The target here is a helix-turn-helix type 11 domain-containing protein from Methanosarcinales, and the chain shown may be only one domain of it. Helix-turn-helix folds are best known for binding DNA. Everything reported below, structures and binding effects alike, is a computed prediction, and nothing has been measured.

Target sequence: MNPTKSKILEALNEAAEPMSIGEIAKAIDVSWATAKTNILELSQDKLLNIKKFGKNWIIWVDASNETMETCSKYRR

The binder is a small helical protein of 93 residues, and its starting version is the first parent.

Starting binder sequence: SKLKRRRVKILLRQTKKIIKIIIEQLSGKAKKQLKKVLKKVKKIKKKFESSAMSVKNAINALKKVLKEASKIVKDKDQKEVLNIMKETAKKLQ

Folding the sequences together gives this model.
Amino acid sequence: MNPTKSKILEALNEAAEPMSIGEIAKAIDVSWATAKTNILELSQDKLLNIKKFGKNWIIWVDASNETMETCSKYRR
Amino acid sequence: SKLKRRRVKILLRQTKKIIKIIIEQLSGKAKKQLKKVLKKVKKIKKKFESSAMSVKNAINALKKVLKEASKIVKDKDQKEVLNIMKETAKKLQ
């Protein structure tokens, strides 16, 4: 997994709630286009959910997914 | 278990945010109805975080409010997201 994809998953895990593409791009300091490309690839690999509501995209990691565990253990 | 409790806490946070986003896209009667569902989600979250509600009861309550929300919204994409959240709750059972 490339570093950008790892940072995306870390950002979603840290927030523990849905984020927009723009919010993710800002959180990991990449362009919107770079974030979108990597988010779509992660979605193809079933590592996150993506849904478009009109003009807005929301991205989240399924709460039953093992990747949500490591960051939320000690952060509240 | 602690693992299941933490996953339910995350699911409640995600459901609250998703319903808030959907509310912003609605108007009229549907918006008012979904605001009432949002209050139910907030109440479940508060009871669960204070241990006034068990993991099992929180999952069952959340499934009911997600079903209620699905009947209110008419948009296919909004229905699909709510269904994804409901399926996640079923997995945590």

The binder faces the target with its first and fourth helices. At the center of the target's site is a nonpolar, largely aromatic patch: Phe53, Ile58 and Trp60 on strands, with Pro18 on a nearby loop. Lys51 adds positive charge on one side. On the other lie small residues (Ala15, Ala16, Ala63, Ser64) and acidic ones (Asp62, Glu66, Glu69). In the parent, binder residues Ile18, Ile21, Ile22, Val81, Ile84 and Met85 cover the nonpolar patch, Asp77 and Glu80 pair with Lys51, and Arg7 pairs with Glu69. Each design below changes one or two binder residues and is compared with the parent of that moment.

The first design carries the edit Lys91Asn, on helix 4. It is predicted to be tolerated, with no real change, so the parent stays. In the parent, Lys91 lies against the target's Ser64; the shorter, uncharged Asn91 only grazes it. That contact probably contributes little at this edge of the site.

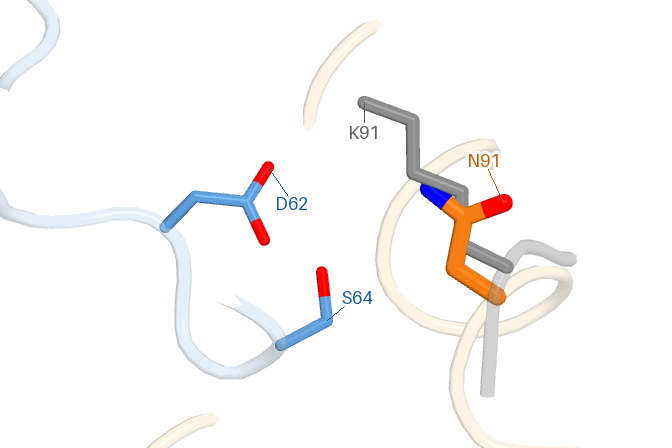
Lys91Asn near target residues Asp62 and Ser64, with the old side chain in gray, the new one in orange and the target's residues in blue. Here and below, any dashes link polar atoms that lie close in one sampled model; only those that persist from model to model count as bonds in the text.

Next comes Gln25Leu, on helix 1. It scores level with the parent in silico and is not carried forward. Gln25 rests on the target's Phe53 and hydrogen-bonds to that residue's backbone. Leu25 keeps the first contact and cannot make the second. A plausible reading is that nonpolar contact with Phe53 makes up for the lost hydrogen bond.

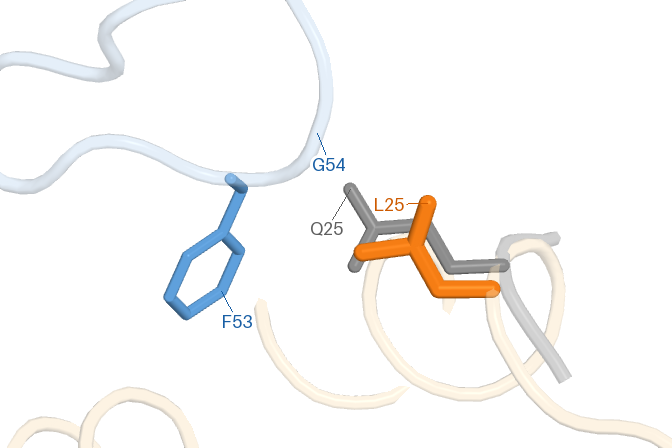
Gln25Leu beside target residues Phe53 and Gly54.

The edit Lys86Ile, on helix 4, is also computed to be neutral, and the parent is kept. Neither side chain has a steady contact with the target, which likely explains why trading a charge for a nonpolar group changes so little.

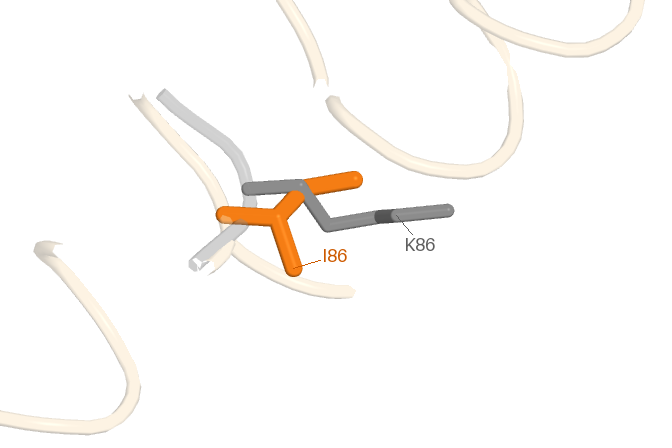
Lys86Ile, with no target residue close enough to be drawn.

Two edits on helix 1 arrive together in the next design, Leu3Arg and Arg7His. The pair is predicted to be tolerated, neither ahead nor behind, and the parent stands. Leu3 lies against the target's Glu69, while Arg3 forms salt bridges with Glu66 and Glu69. His7 gives up Arg7's salt bridge with Glu69 but hydrogen-bonds to it and to the backbone of Ala63. One positive charge facing the acidic residues appears to stand in for another.

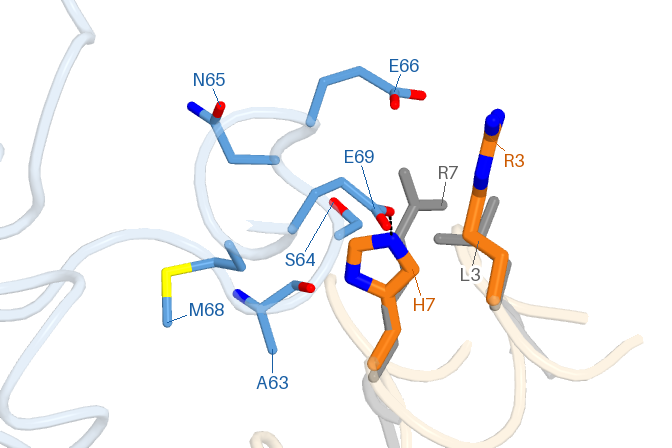
Leu3Arg and Arg7His near target residues Ala63, Ser64, Glu66 and Glu69.

Ile22Phe on helix 1 is paired with Glu80Trp on helix 4. In the prediction this design finishes even with the parent, which remains in place. Phe22 still rests on the target's Phe53, one nonpolar side chain replacing another. Trp80 stays against Lys51 but loses Glu80's salt bridge, and neighboring Ile21 shifts from Phe53 to Ile58. Asp77 also pairs with Lys51 in this parent, which may soften the loss of charge at position 80.

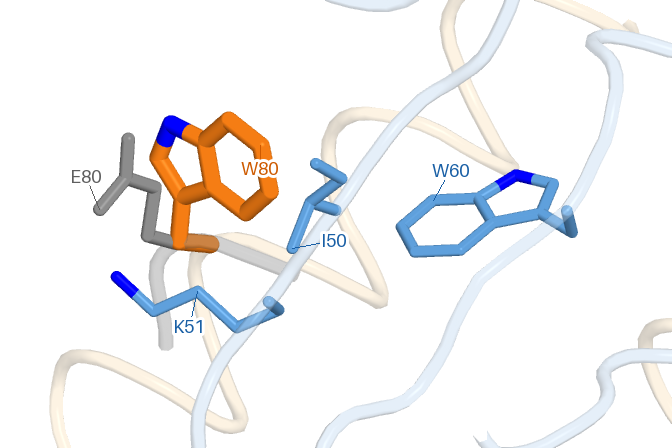
Glu80Trp near target residues Ile50, Lys51 and Trp60.

The edit Asp77Gln, on helix 4, tests the other acidic partner of Lys51. It is computed to make no clear difference, so the parent is unchanged. Asp77 has a salt bridge with Lys51; Gln77, which has no charge, merely brushes Lys51, Lys52 and Phe53. Glu80 is still there to pair with Lys51, and that may be why the loss is absorbed.

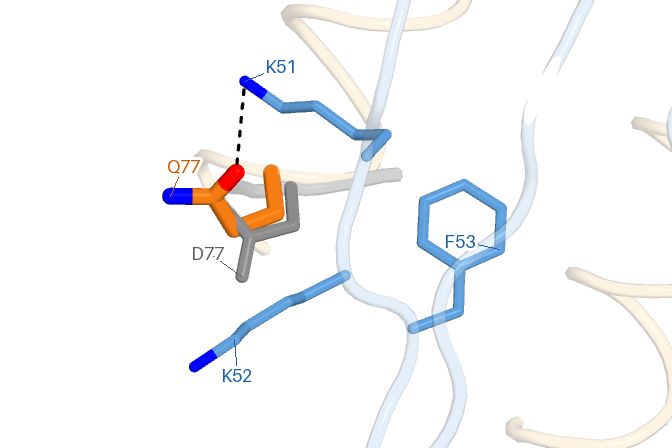
Asp77Gln near target residues Lys51, Lys52 and Phe53.

Arg6Ser and Arg7Gln sit side by side on helix 1. Together they are predicted to be tolerated, with no shift in rank, and the parent stays. Arg6 has only a glancing contact with the target's Ser72, and Ser6 has none that is steady. Gln7 loses the salt bridge with Glu69 yet still lies on Ala63 and hydrogen-bonds to its backbone. A polar, uncharged side chain seems able to serve at position 7.

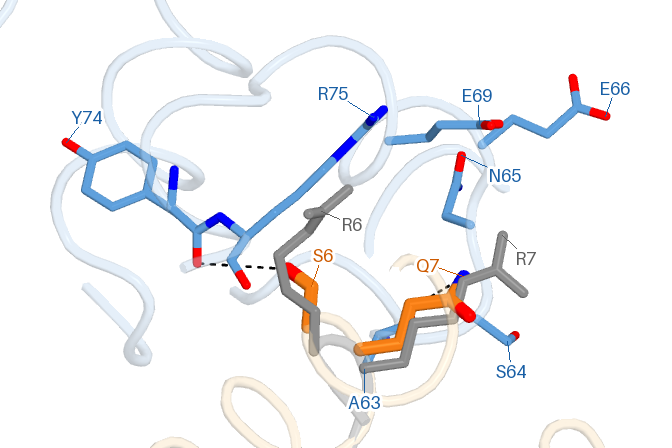
Arg6Ser and Arg7Gln near target residues Ala63, Ser64, Glu69 and Tyr74.

Glu80Ile, on helix 4, now stands alone. It neither outperforms nor underperforms the parent in silico, and it is not kept. Ile80 loses the salt bridge and hardly reaches Lys51, while binder Lys91 picks up a salt bridge with the target's Asp62. As before, Asp77 remains as a possible partner for Lys51, so Glu80 does not look essential in this parent.

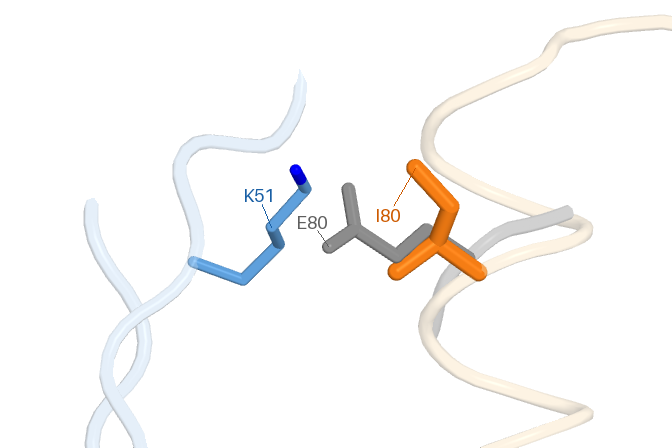
Glu80Ile beside target residue Lys51.

The next edit, Val81Ala, trims a side chain on helix 4 that faces the nonpolar patch. It comes out plainly ahead in the prediction and becomes the new parent. Val81 touches Lys51, Phe53 and Trp60; Ala81 keeps only Phe53. Elsewhere, Ile18 gains contact with Phe53 and Ile10 with Ala16. The smaller side chain may let the two surfaces fit better. Lys91 also pairs with Asp62 here, but that pairing appeared in designs that gained nothing, so it is a weak explanation.

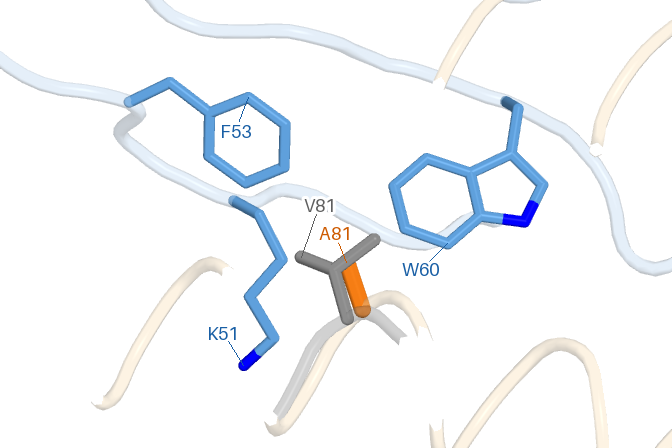
Val81Ala near target residues Lys51, Phe53 and Trp60.

On this new parent, Ile18Asp on helix 1 is combined with Glu80Asp on helix 4. The pair is predicted to be severely damaging, and the parent stays. Ile18 lies against the target's Pro18, Phe53 and Trp60, and Glu80 pairs with Lys51. The model gives no reliable placement for the edited binder, so its new contacts cannot be read. A charged Asp18 facing a nonpolar patch is a likely cause, though the design does not separate it from the edit at position 80.

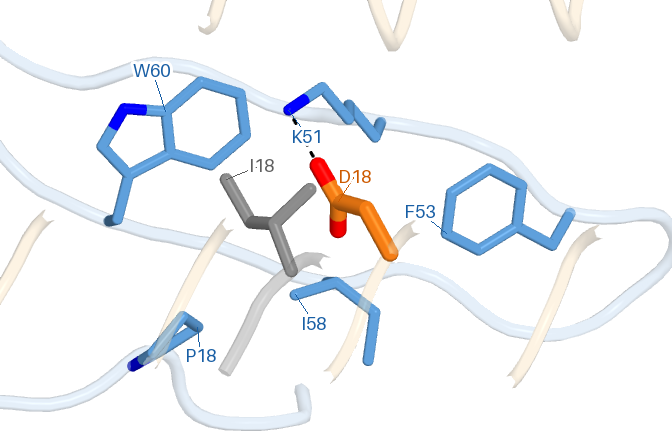
Ile18Asp near target residues Pro18, Phe53, Ile58 and Trp60.

Ile10Val and Lys17Leu, both on helix 1, come next. The combination plainly underperforms in silico and is dropped. Val10 keeps Ile10's contacts with the target's Ala16 and Ala63. Leu17 still touches Pro18 and adds Glu17 of the target, but Arg13 loses its hydrogen bond to the backbone of Ala15, and Gln14 loses Pro18. Those losses may matter; which edit causes them is not resolved.

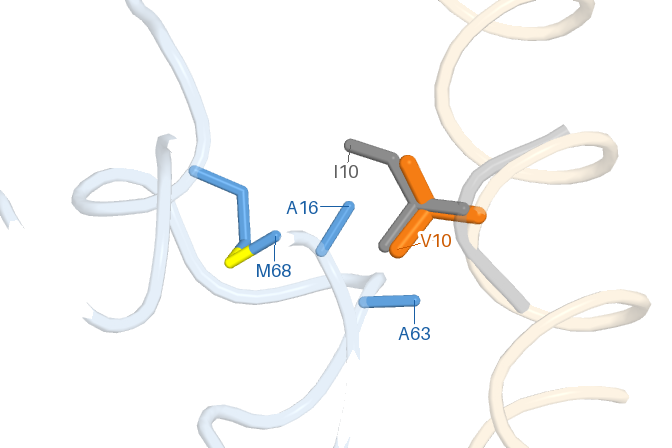
Ile10Val near target residues Ala16, Ala63 and Met68.

The following design joins Ile22Val on helix 1 to Glu80Trp on helix 4. It falls far behind in the prediction, leaving the parent as it was. Val22 scarcely meets Phe53, where Ile22 rests firmly, and Trp80 touches Lys51 without a salt bridge. Asp77 takes up that pairing, but Ile10 loses Ala16 and Gln78 loses Phe53. The shorter Val22 may leave Phe53 poorly covered, though Trp80 could share the blame.

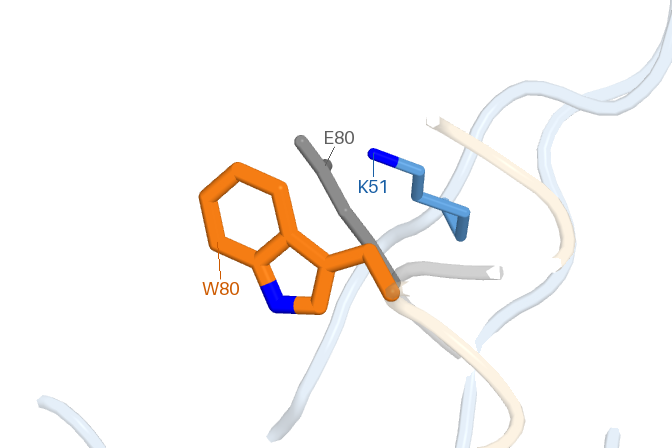
Glu80Trp beside target residue Lys51.

Ile22Phe returns, this time with Ala81Glu on helix 4. The two are computed to be strongly unfavorable together, and the parent holds. Both positions rest on the target's Phe53 in the parent, but the edited complex has no trustworthy placement. Phe22 was tolerated earlier in a different pairing and parent, so suspicion leans toward the charge that Glu81 brings to a nonpolar contact. That remains an inference.

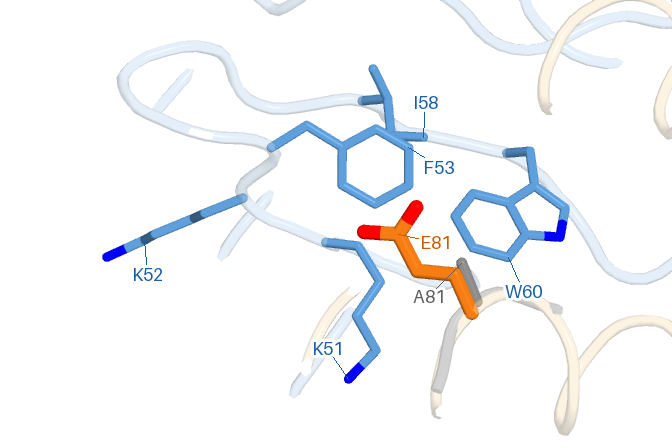
Ala81Glu, laid onto the earlier design's pose, near target residues Lys51, Phe53, Ile58 and Trp60.

Ile18Leu on helix 1 and Ile84Trp on helix 4 both keep the nonpolar patch nonpolar. Even so, this design is predicted to be badly damaging and is not adopted. Leu18 retains Phe53 but loses Pro18 and Trp60, whereas Trp84 still touches Asn49 and Trp60, as Ile84 does. Asp77 even gains a salt bridge with Lys51. The change in side-chain shape and bulk may upset the fit, but the contacts do not fully account for so large a drop.

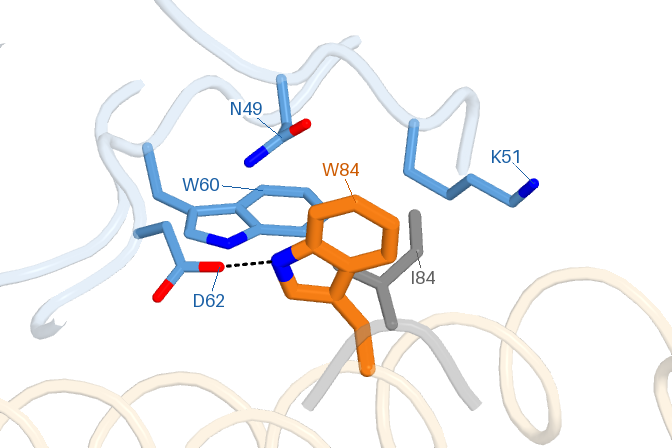
Ile84Trp near target residues Asn49, Lys51, Trp60 and Asp62.

Gln14Phe on helix 1 is tried with Thr88Ser on helix 4. The design lands far behind the parent in silico, and the parent continues. Gln14 lies on Pro18 and hydrogen-bonds to the backbone of Val61; Thr88 hydrogen-bonds to Asp62 and touches Ala63. No dependable pose exists for the edited pair. Ser88 retains a hydroxyl group, while Phe14 has no polar group in its side chain to replace Gln14's hydrogen bond, which makes Phe14 the likelier problem, not a proven one.

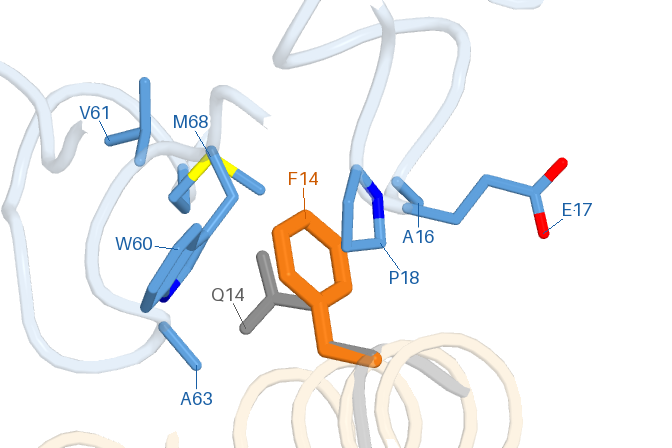
Gln14Phe, laid onto the earlier design's pose, near target residues Pro18, Trp60, Val61 and Ala63.

Two helix 4 edits, Glu80Leu and Met85Tyr, share the next design. It comes out plainly behind, and the parent is retained. Leu80 gives up the salt bridge and only skims Lys51, while Tyr85 keeps Met85's contact with Trp60. Ile18 loses both Pro18 and Trp60. With Asp77 no longer paired to Lys51 in this parent, losing Glu80's charge may cost more than it did before, but Tyr85 could also contribute.

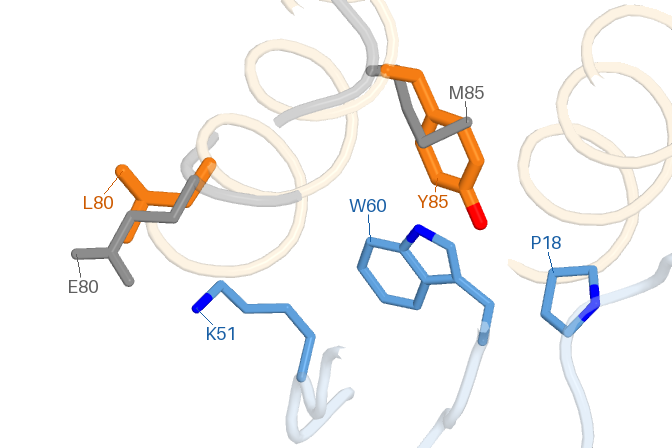
Glu80Leu and Met85Tyr near target residues Pro18, Lys51 and Trp60.

Arg6Met on helix 1 and Leu92Phe on helix 4 follow. They are predicted to be tolerated as a pair, with no meaningful change, so the parent stays put. Met6 gains contact with the target's Tyr74 and Arg75, and Phe92 still rests on Ser64. Against that, Arg7 trades Ser64 for Glu69, and Thr88 loses Ala63. Gains and losses of contact may roughly cancel.

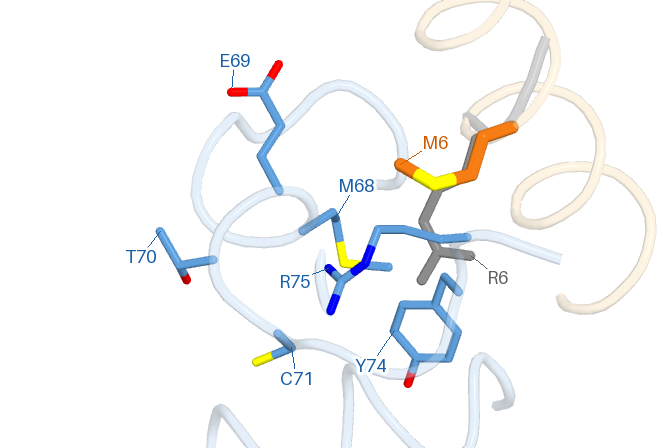
Arg6Met near target residues Met68, Cys71, Tyr74 and Arg75.

Arg7Gln and Ile10Val, both on helix 1, now appear together. The pair is computed to be favorable by a plain margin and becomes the new parent. Gln7 keeps Ala63, adds Glu66, and hydrogen-bonds to the backbones of Ser64 and Glu66. Val10 holds Ile10's contacts with Ala16 and Ala63, and Leu3 now reaches Glu66 and Thr67. One blemish is Lys2, which sits near the like-charged Arg75. The new polar contacts of Gln7 offer a reasonable explanation, but the edits are not separated.

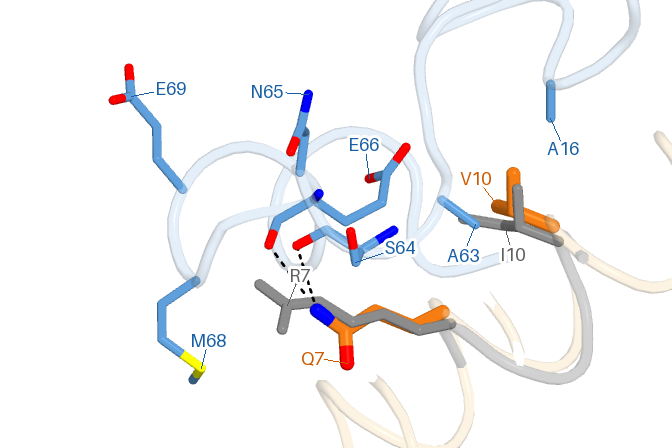
Arg7Gln and Ile10Val near target residues Ala16, Ala63, Ser64 and Glu66.

Finally, Gln7Arg puts the earlier residue back and is joined by Gln25Leu. The result is on a par with the parent, which is kept. Arg7 touches Ala63 and Ser64 but loses Gln7's links to Glu66, and Leu25 swaps its hydrogen bond for contact with Gly54 while staying on Phe53. Lys2 also moves away from Arg75. These shifts may offset one another, so Gln7 cannot be called essential.

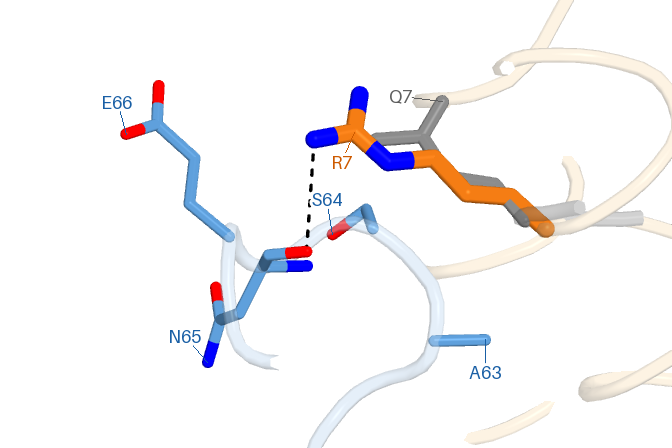
Gln7Arg near target residues Ala63, Ser64, Asn65 and Glu66.

The overall best is therefore the parent carrying Val81Ala, Arg7Gln and Ile10Val, and it is predicted to be far better than the starting design.

Final binder sequence: SKLKRRQVKVLLRQTKKIIKIIIEQLSGKAKKQLKKVLKKVKKIKKKFESSAMSVKNAINALKKVLKEASKIVKDKDQKEALNIMKETAKKLQ

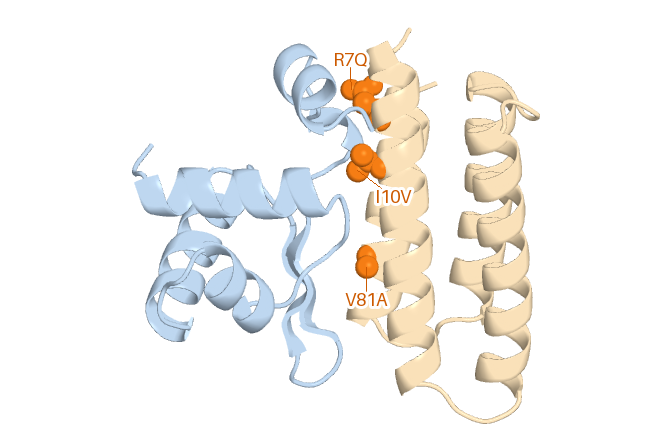
The whole final complex, with the target in pale blue, the binder in pale orange and the side chains that differ from the start as orange spheres.

What this target wants, as far as the predictions show, is first a nonpolar surface fitted closely to Phe53, Ile58, Trp60 and Pro18. Binder positions 18, 21, 22, 84 and 85 supply it with Ile and Met. The predictions favor leaving Ile18 and Ile84 alone: every design that changed either fell far behind, although always with a second edit. At position 22, Phe was tolerated once, while designs with Val22, or with Phe22 beside Glu81, did badly. Position 81 gives the clearest lesson, since Ala beat Val there as a single edit: small and nonpolar is favored, and the poor result with Glu81 agrees, if less cleanly.

Around that core, polar groups matter where they meet a partner. Gln14 reaches the backbone of Val61, and Thr88 reaches Asp62; the one design that changed both failed badly, so keeping both is the cautious choice. An acidic residue at position 80 suits Lys51. Replacing it was harmless while Asp77 also paired with that lysine, but designs that replaced it later all lost ground, each with another edit present. Gln7 and Val10 did well together beside Ala63, Ser64 and Ala16, yet Arg7 is also tolerated, and Val10 sat in a losing design with Leu17.

The rim is more forgiving. Positions 25, 86 and 91 accepted single edits without a predicted cost, and positions 3, 6 and 92 did so within pairs. The main things to avoid are charge against the aromatic patch, extra bulk where the helices already fit closely, and the assumption that another contact always means a better binder.